Side-chain replacements in a nanobody against a universal stress protein

The target is a universal stress protein from Acetobacterium.

Target sequence: MKKILVPVDGSEISLKGADKAVELAKKFESEVTFLSVIETKPLFYGTGVIPTNSLELIKQIEDNQSEEFEKLLGSLLEKYKSSGLVLKKKVIAGAVDAEIEEFAKEEYFDLIVMGKRGMSAAKRFFVGSNTRKIIEIAPCSVLVVKD

Starting nanobody, numbered sequentially rather than by an antibody scheme: QVQLVESGGGLVQAGGSLRLSCAASGRGFSIYVMGWFRQAPGKEREIVGAIYWDGGPTYYADSVRGRVTISRDYAQNTVYLQMNSLKPEDTAVYYCAALVRDRSSSGLTERFYEYWGQGTQVTVSS

A model of the two together, with the target as the first chain:
């Protein structure tokens, strides 16, 4: 167990996933990477014409989300800095499931630790759609943290 | 891998014009967005504008709107930044950057740009 990936979206359960991942990493002396994915809608269809003022709004939204996730991940690095672990953070843009799968494969992660649900899932008893998809496609073992 | 080389920087008088070029080279890449960024002394780097390679809109920051034009040459894999009515506050190092991933981001957020040129100095004298 050398590398643990922790997708974080700010939900309470994703933060519990971070705690669990650090707990495991201490036992195995693993490095931990906290990953947040900014999910942007497909606003560009190759040939579409989009008004210029729409681009400024899109940029503001994406910049704000990026800053918010950087602050969140920075706070996690600070929270665990006395752990003695190698801790990393990354913010990327894309489809949540695809980006997590690709990043875990490309960077050779051994374990993904994620919450049962994300920010958008309201029903407590159901596995979130992103979590369900990652269990199916992940290139490595997945640990799902429950509330 | 993509390499980006800017050229065309220099000294110009206020009210003047300057055209910057950014040539992209390398193997196995498909450009999604090319962006122009600038960093004035003591300031954070900021986007000047961006162009989507396969058609689509061109973005310009408010600070330069109406004074700059971004264009591209498909045959040369080159992007140009035409700057007119230059002001002393336009003095900065200008960077070309490229995003070669699919359309997962807007292409307007600096941190997602993957490849960067070395920068070219533009100095506007009063």
């Amino acid at each position: 167990m050398k590398k643990i990936l922790v997708p974080v979206d700010g939900s309470e359960i994703s933060l519990k996933g971070a705690d669990k991942a650090v707990e495991l990493a201490k036992k195995f002396e693993s490095e931990v990477t906290f990953l947040s994915v900014i999910e942007t809608k497909p606003l560009f269809y190759g040939t579409g014409v989009i008004p210029t003022n729409s681009l400024e709004l899109i940029k503001q939204i994406e910049d704000n989300q990026s800053e918010e996730f950087e602050k969140l991940l920075g706070s996690l690095l600070e929270k665990y800095k006395s752990s003695g672990l190698v801790l990393k953070k990354k913010v990327i843009a894309g489809a949540v499931d695809a980006e997590i799968e690709e990043f875990a494969k490309e960077e050779y992660f051994d374990l993904i630790v994620m919450g049962k649900r994300g920010m958008s899932a309201a029903k407590r008893f159901f596995v979130g759609s992103n979590t369900r998809k990652i269990i199916e496609i992940a290139p490595c073992s997945v640990l799902v943290v429950k509330d | 891998q993509v390499q980006l080389v800017e050229s065309g920087g220099g000294l110009v008088q206020a009210g003047g014009s300057l055209r910057l070029s950014c040539a992209a080279s390398g193997r196995g890449f498909s450009i999604y967005v090319m962006g122009w960024f600038r960093q004035a002394p003591g300031k954070e780097r900021e986007i000047v504008g961006a162009i989507y390679w396969d058609g689509g809109p061109t973005y310009y920051a408010d600070s330069v709107r109406g004074r700059v034009t971004i264009s591209r040459d498909y045959a040369q894999n080159t992007v140009y930044l035409q700057m007119n009515s230059l002001k002393p506050e336009d003095t900065a190092v200008y960077y070309c950057a490229a995003l070669v991933r699919d359309r997962s981001s807007s292409g307007l957020t600096e941190r997602f740009y993957e490849y960067w040129g070395q920068g070219t100095q533009v100095t506007v004298s009063s």

Every structure and binding outcome here is computed, and none has been measured.

Does the R101Y variant gain or lose affinity for the target? It is predicted to lose affinity. In the starting design, R101 in the binder's CDR3 forms a salt bridge with target E102. Tyrosine has no positive charge to offer that carboxylate, which may explain the loss, though the variant cannot be placed reliably on the target. The starting sequence remains the working design.

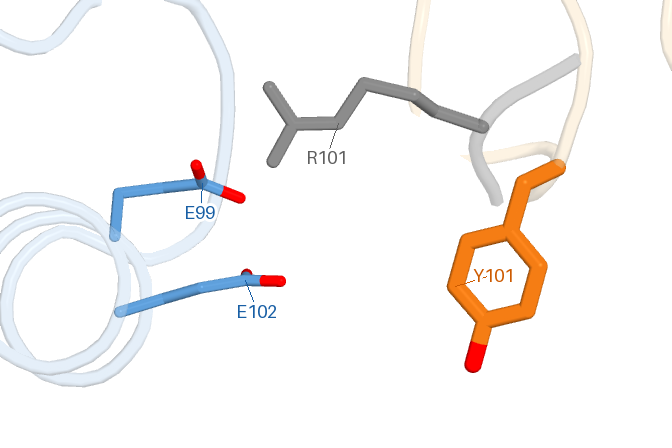
R101Y overlaid on the earlier pose, with the old side chain gray, the new one orange, and target E99 and E102 blue. Here and below, any dashes link polar atoms that lie close in one sampled model; the text follows the consensus of the predictions, so the two can differ.

What is the expected binding outcome of P57S? Probably improved binding. P57 in CDR2 rests against target L55, whereas serine meets target I50 in a shifted pose. Binder Y52 picks up target I50 and L55, and binder S106 reaches I58, while binder I47 and Y59 give up some packing. Removing the rigid proline ring may let CDR2 settle better against this hydrophobic patch. P57S enters the working design.

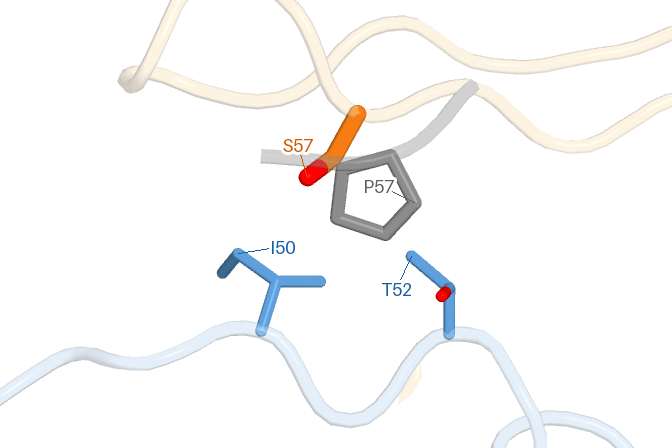
P57S beside target I50 and T52, with the old binder overlaid on the new pose.

Weaker or stronger: the binder with D102G? Weaker, by prediction. D102 in CDR3 only grazes target E99, and removing an acid beside another acid might seem helpful. Yet the glycine variant has no dependable bound arrangement, and the contacts do not explain why. The replacement is dropped.

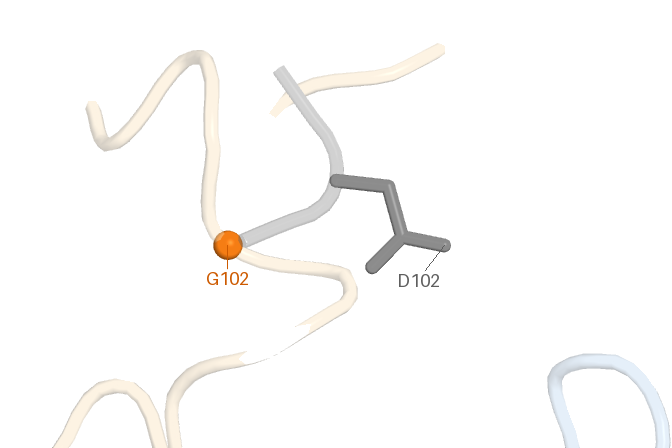
D102G overlaid on the earlier pose, with no target residue near enough to draw.

Is R101Y/D102G/T109S likely to hurt the interaction with the target? No, it is predicted to help greatly. In the working design, binder R101 pairs with target E106. As the pose shifts, Y101 lies against target I92, E102, F103, E106 and E107 and hydrogen bonds to E107, a setting that suits an aromatic ring with a polar tip. The backbone of binder G102 bonds to target E99, which the aspartate hardly reached, and position 109 trades a hydrogen bond to target E62 for one to D63. Binder T58 also gains backbone pairing with target G48 and I50.

R101Y and D102G each hurt alone, so these CDR3 replacements appear to depend on one another. Perhaps glycine lets the loop bend to seat the ring, but the share due to T109S is not isolated. All three are carried forward.

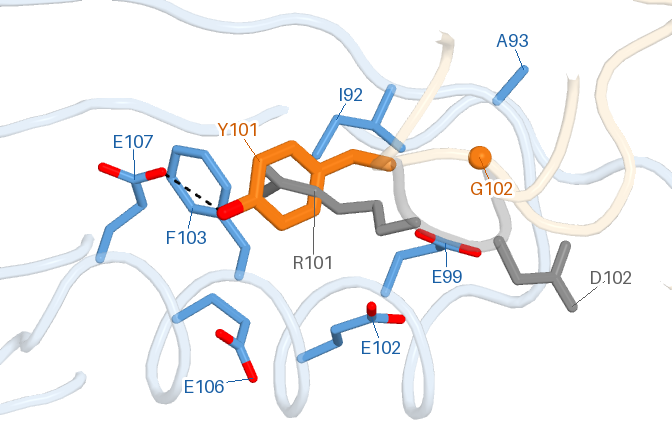
R101Y and D102G in the new pose, among target I92, E99, E102, F103, E106 and E107.

Does the G102L variant lose affinity for the target? Yes, the predicted loss is large. Binder G102 hydrogen bonds through its backbone to target E99, while leucine loses that bond and merely brushes target G94. Neighbouring Y101 also loses its packing on target I92 and F103 and its bond to E107. A bulky side chain here seems to unseat the tyrosine, and the working design keeps glycine.

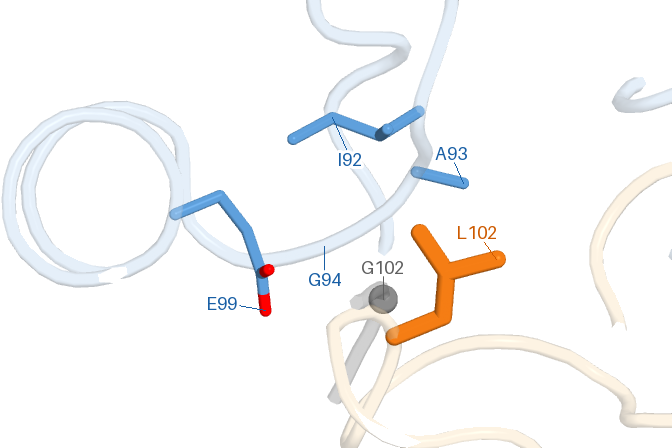
G102L near target I92, A93, G94 and E99.

Does S57G/G102E/F112L raise or lower affinity? It lowers predicted affinity sharply. Beforehand, binder S57 touches target I50 and bonds to the backbone of G46, binder G102 bonds to target E99, and binder F112 lies on target I38, E62 and S66. No trustworthy pose emerges afterward. Glutamate may be repelled by E99, and leucine offers less surface than phenylalanine, but the effects cannot be separated. None is kept.

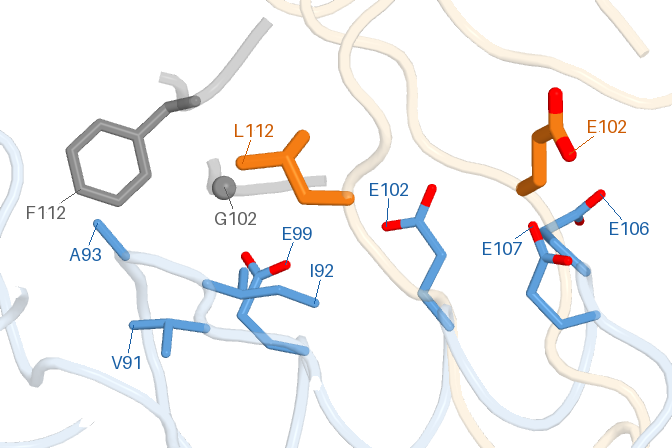
F112L and G102E overlaid on the earlier pose, near target V91, I92, A93, E99 and E102.

What should be expected of Y101Q? Probably diminished binding. The binder's tyrosine spans target I92 and the helix bearing F103, E106 and E107, whereas glutamine contacts only target P42. Binder G102 moves its backbone bond from target E99 to T40, and binder S104 loses hold of T40. Glutamine can form hydrogen bonds but lacks a broad flat face, which suggests that the ring matters in this pose. Y101 stays.

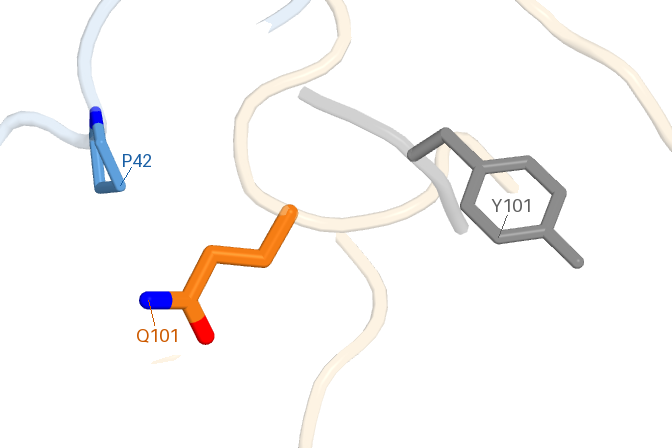
Y101Q beside target P42, with the old binder overlaid on the new pose.

Is the binder with S105L weaker or stronger? Much weaker, as modelled. S105 in CDR3 hydrogen bonds to target E62. Leucine bonds to E62 through its backbone and nestles against target F44, Y45 and I58, which looks attractive locally. However, the pose shifts, binder S57 leaves target I50, and binder T58 loses its backbone pairing with G48 and I50. The new hydrophobic contacts apparently cannot repay the disruption of CDR2, so serine is retained.

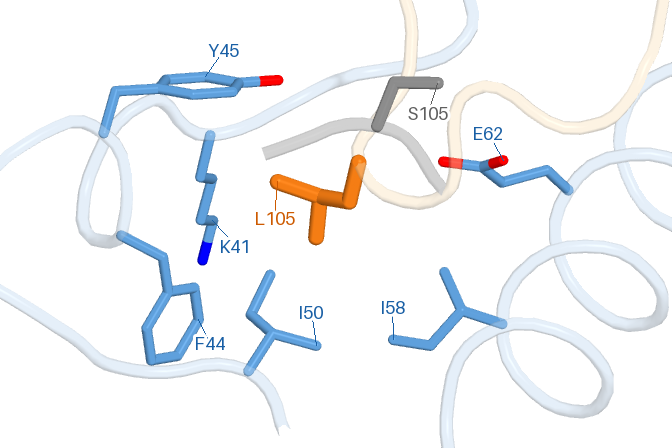
S105L in the new pose, among target F44, Y45, I50, I58 and E62.

Would R27P be likely to harm the interaction? Yes, it is predicted to. R27 in CDR1 makes a salt bridge with target E106, which proline scarcely reaches. Loss of that charge pair is the simplest reading, and it suggests that a contact outside CDR2 and CDR3 can contribute too. The working design keeps R27.

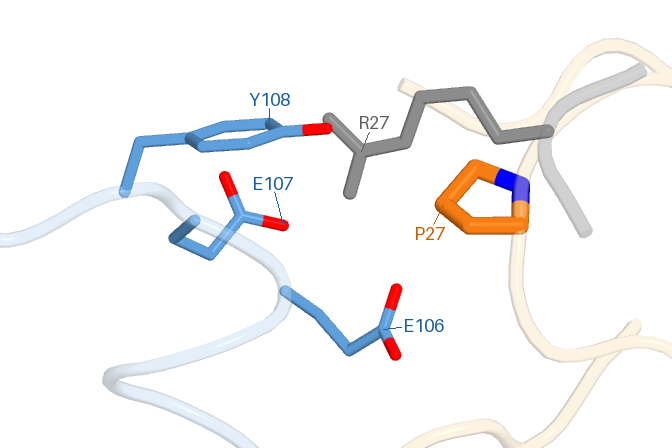
R27P near target E106, E107 and Y108.

Is affinity lost with G55S/Y59R/L108H? Yes, computed affinity falls a long way. Binder G55 has no lasting target contact, but binder Y59 leans on target T52 and L55, and binder L108 on target L55, E56 and K59. The variant's placement is too uncertain to read new contacts. Putting more polar side chains around the hydrophobic L55 is a plausible cause, though no single replacement can be blamed. All are discarded.

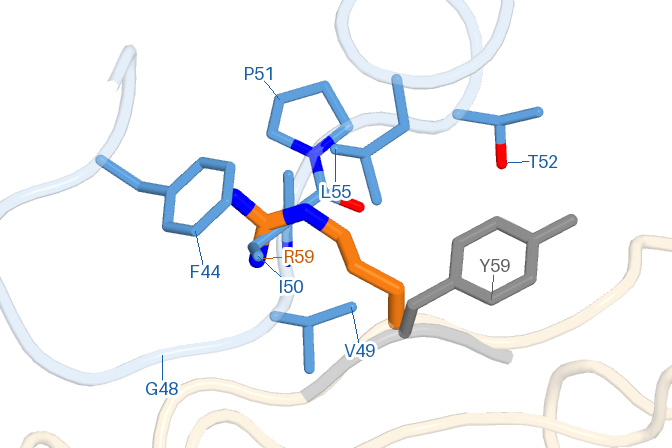
Y59R overlaid on the earlier pose, near target F44, I50, T52 and L55.

Does the S104V variant gain or lose affinity? It loses a great deal in the prediction. S104 in CDR3 sits against target T40 and bonds to it through the backbone. With valine, no convincing complex is found. A side chain that branches right beside the backbone may be too bulky where the loop runs so close to the target. Valine is not adopted.

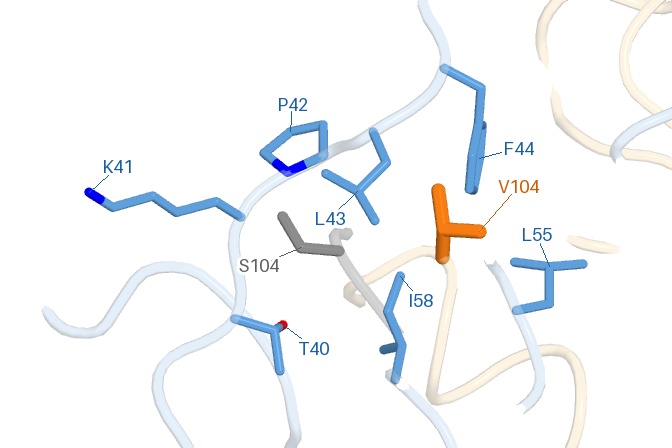
S104V overlaid on the earlier pose, near target T40, K41, P42, L43 and F44.

What is the expected outcome of Y59H/S105Y/S106R? Probably much poorer binding. Binder S106 touches target I58 and K59 and holds E62 through both backbone and hydroxyl, while arginine only skims target F44. Binder Y105 keeps a bond to E62 and adds packing on target T40 and A93. In the shifted pose, position 59 moves from target T52 and L55 to F44 and I50, and binder Y60 replaces T58 in pairing with the I50 backbone. Losing the compact grip on E62 may matter, but this trial cannot single it out. The working design is unchanged.

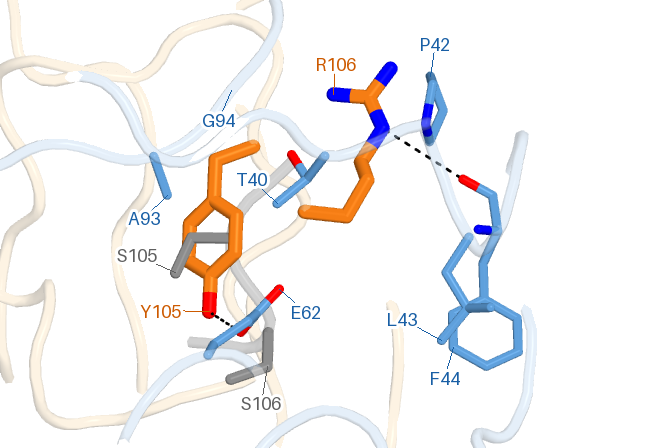
S105Y and S106R among target T40, F44, E62 and A93.

Weaker or stronger: the binder with Y52D/S104P/S105L? Far weaker, by computation. Binder Y52 covers target I50, binder S104 bonds to T40, and binder S105 bonds to E62, but the variant's own contacts cannot be assigned with confidence. Aspartate brings charge to a hydrophobic spot, proline restricts the backbone and removes its amide hydrogen, and S105L is already unfavorable alone. Any of these could contribute, and none goes forward.

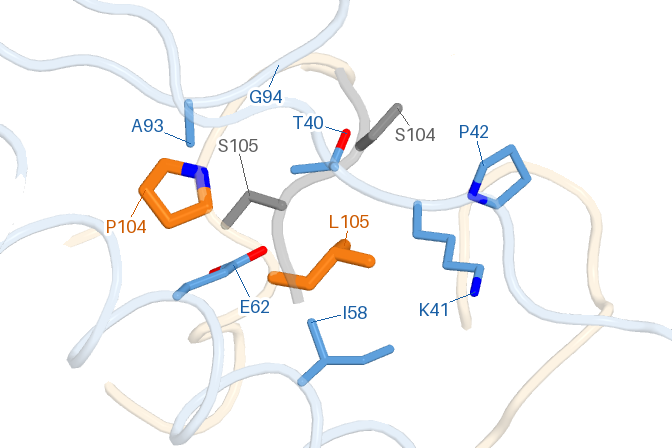
S105L and S104P near target T40, I58, E62 and A93.

Is Y59L likely to hurt the interaction? Yes, the modelled harm is severe. Y59 in CDR2 lies against target T52 and L55, while leucine meets F44 and I50 as the binder repositions. Binder Y52, S57 and T58 all lose their contacts with target I50, although T58 finds new bonds to target G46 and T47. Hydrophobic character alone seems insufficient here, and tyrosine may help hold CDR2 in register. Y59 remains.

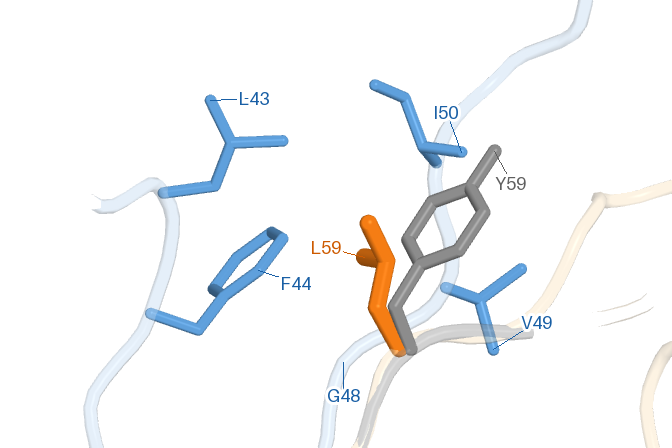
Y59L in the new pose, beside target L43, F44, G48, V49 and I50.

Does the S104G variant lose affinity for the target? No, it gains predicted affinity. Glycine gives up the serine's packing on target T40 but keeps the backbone bond to it, and adds backbone pairing with target A93. Binder R103 now pairs with A93 too, and binder Y32 reaches target F44, while contacts from binder Y60 and R65 disappear. Removing the side chain probably lets CDR3 lie closer to the target strand, which also fits the result with valine. S104G joins the working design.

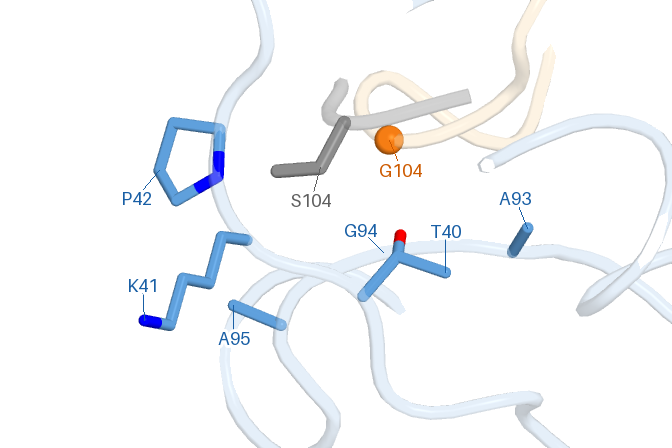
S104G near target T40, K41, P42, A93, G94 and A95.

Does G102D raise or lower affinity? It lowers computed affinity greatly. Restoring the original aspartate removes the backbone bond to target E99 and leaves binder position 102 without a stable contact. Binder R103 gains a salt bridge to E99 but loses its pairing with target A93, and binder Y101 leaves target I92. Glycine, unhelpful in the earlier loop, now appears necessary, perhaps because it brings neither bulk nor negative charge near E99. It is kept.

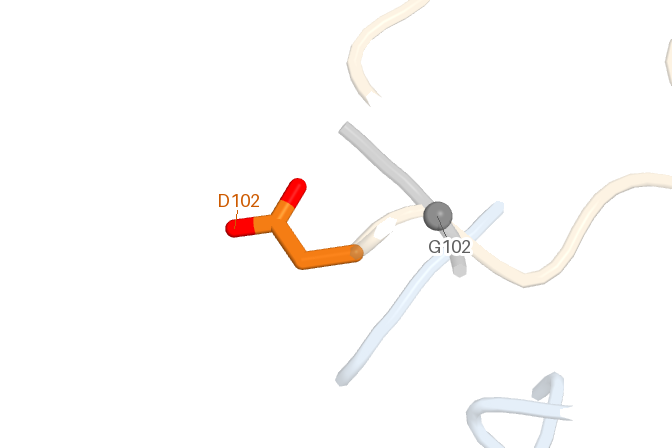
G102D with the old binder overlaid on the new pose and no target residue near enough to draw.

What binding outcome is expected from G102P? Probably a steep decline. Binder G102 uses its backbone to bond to target E99, and proline has no amide hydrogen to donate to a carboxylate. Its ring may also forbid the bend that glycine allows. Both reasons are inferences, since the variant yields no reliable pose. G102 stays.

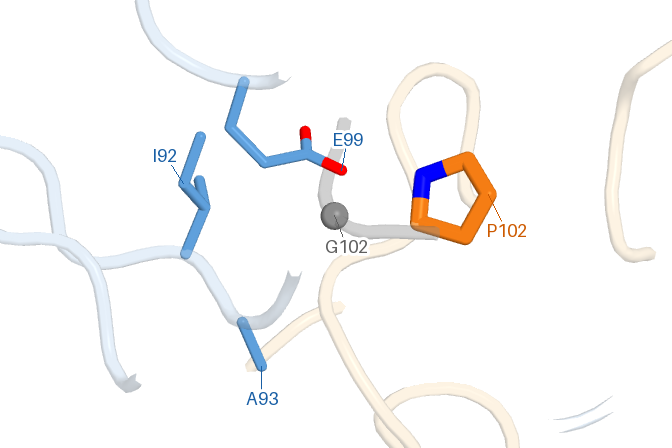
G102P overlaid on the earlier pose, near target I92, A93 and E99.

Is the binder with G104E/S105K/S106R weaker or stronger? Much weaker, according to the prediction. Binder G104 bonds to target T40 and A93, S105 and S106 bond to target E62, and S106 also fits against target L55, I58 and K59. How the variant would sit is unresolved. Although lysine and arginine could complement E62, these long charged side chains together probably crowd a closely fitting stretch. The replacements are set aside.

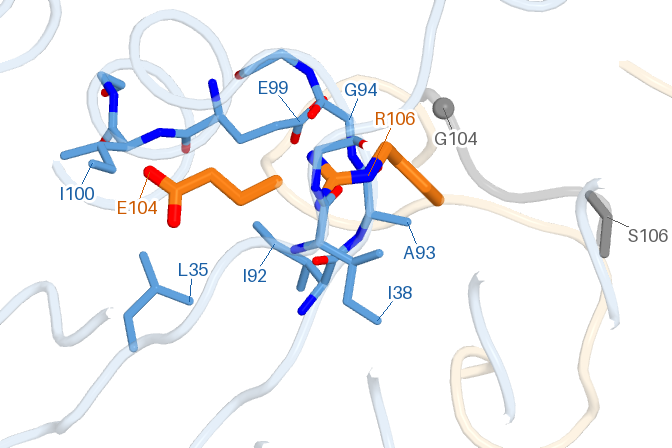
S106R and G104E overlaid on the earlier pose, with target residues including I38, E39, A93 and E99.

The best design overall carries P57S/R101Y/D102G/S104G/T109S. It is predicted to bind far better than the start, and its interface is modelled with confidence.

Final sequence: QVQLVESGGGLVQAGGSLRLSCAASGRGFSIYVMGWFRQAPGKEREIVGAIYWDGGSTYYADSVRGRVTISRDYAQNTVYLQMNSLKPEDTAVYYCAALVYGRGSSGLSERFYEYWGQGTQVTVSS

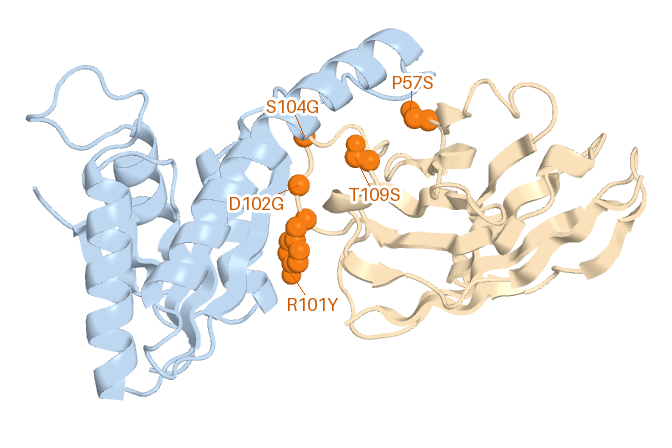
The whole final complex, with the target pale blue, the binder pale orange, and side chains that differ from the start as orange spheres.

Against this target, the predictions favor a CDR3 that combines an aromatic anchor with small residues that let the backbone approach. Binder Y101 packs against target I92 and F103 and bonds to E107, while glycines at 102 and 104 accompany backbone bonds to target E99, T40 and A93. Y101 and G102 are favored together, in the company of S109, although neither helps when introduced alone. Small hydroxyl side chains at 105, 106 and 109 suit the target's acidic E62 and D63, and binder L108 and F112 supply hydrophobic packing beside them.

In CDR2, the predictions favor serine over proline at 57 and tyrosine at 59, with binder Y52 and W53 helping to cover the target's hydrophobic patch of F44, I50 and L55. Arginine is preferred to proline at binder position 27, near target E106. The changes to avoid are bulk, acid or proline at 102, larger side chains across 104 to 106, and loss of the tyrosines at 59 and 101. Even an appealing new contact tends to be disfavored when it pulls CDR2 off target I50 or costs CDR3 its backbone bonds.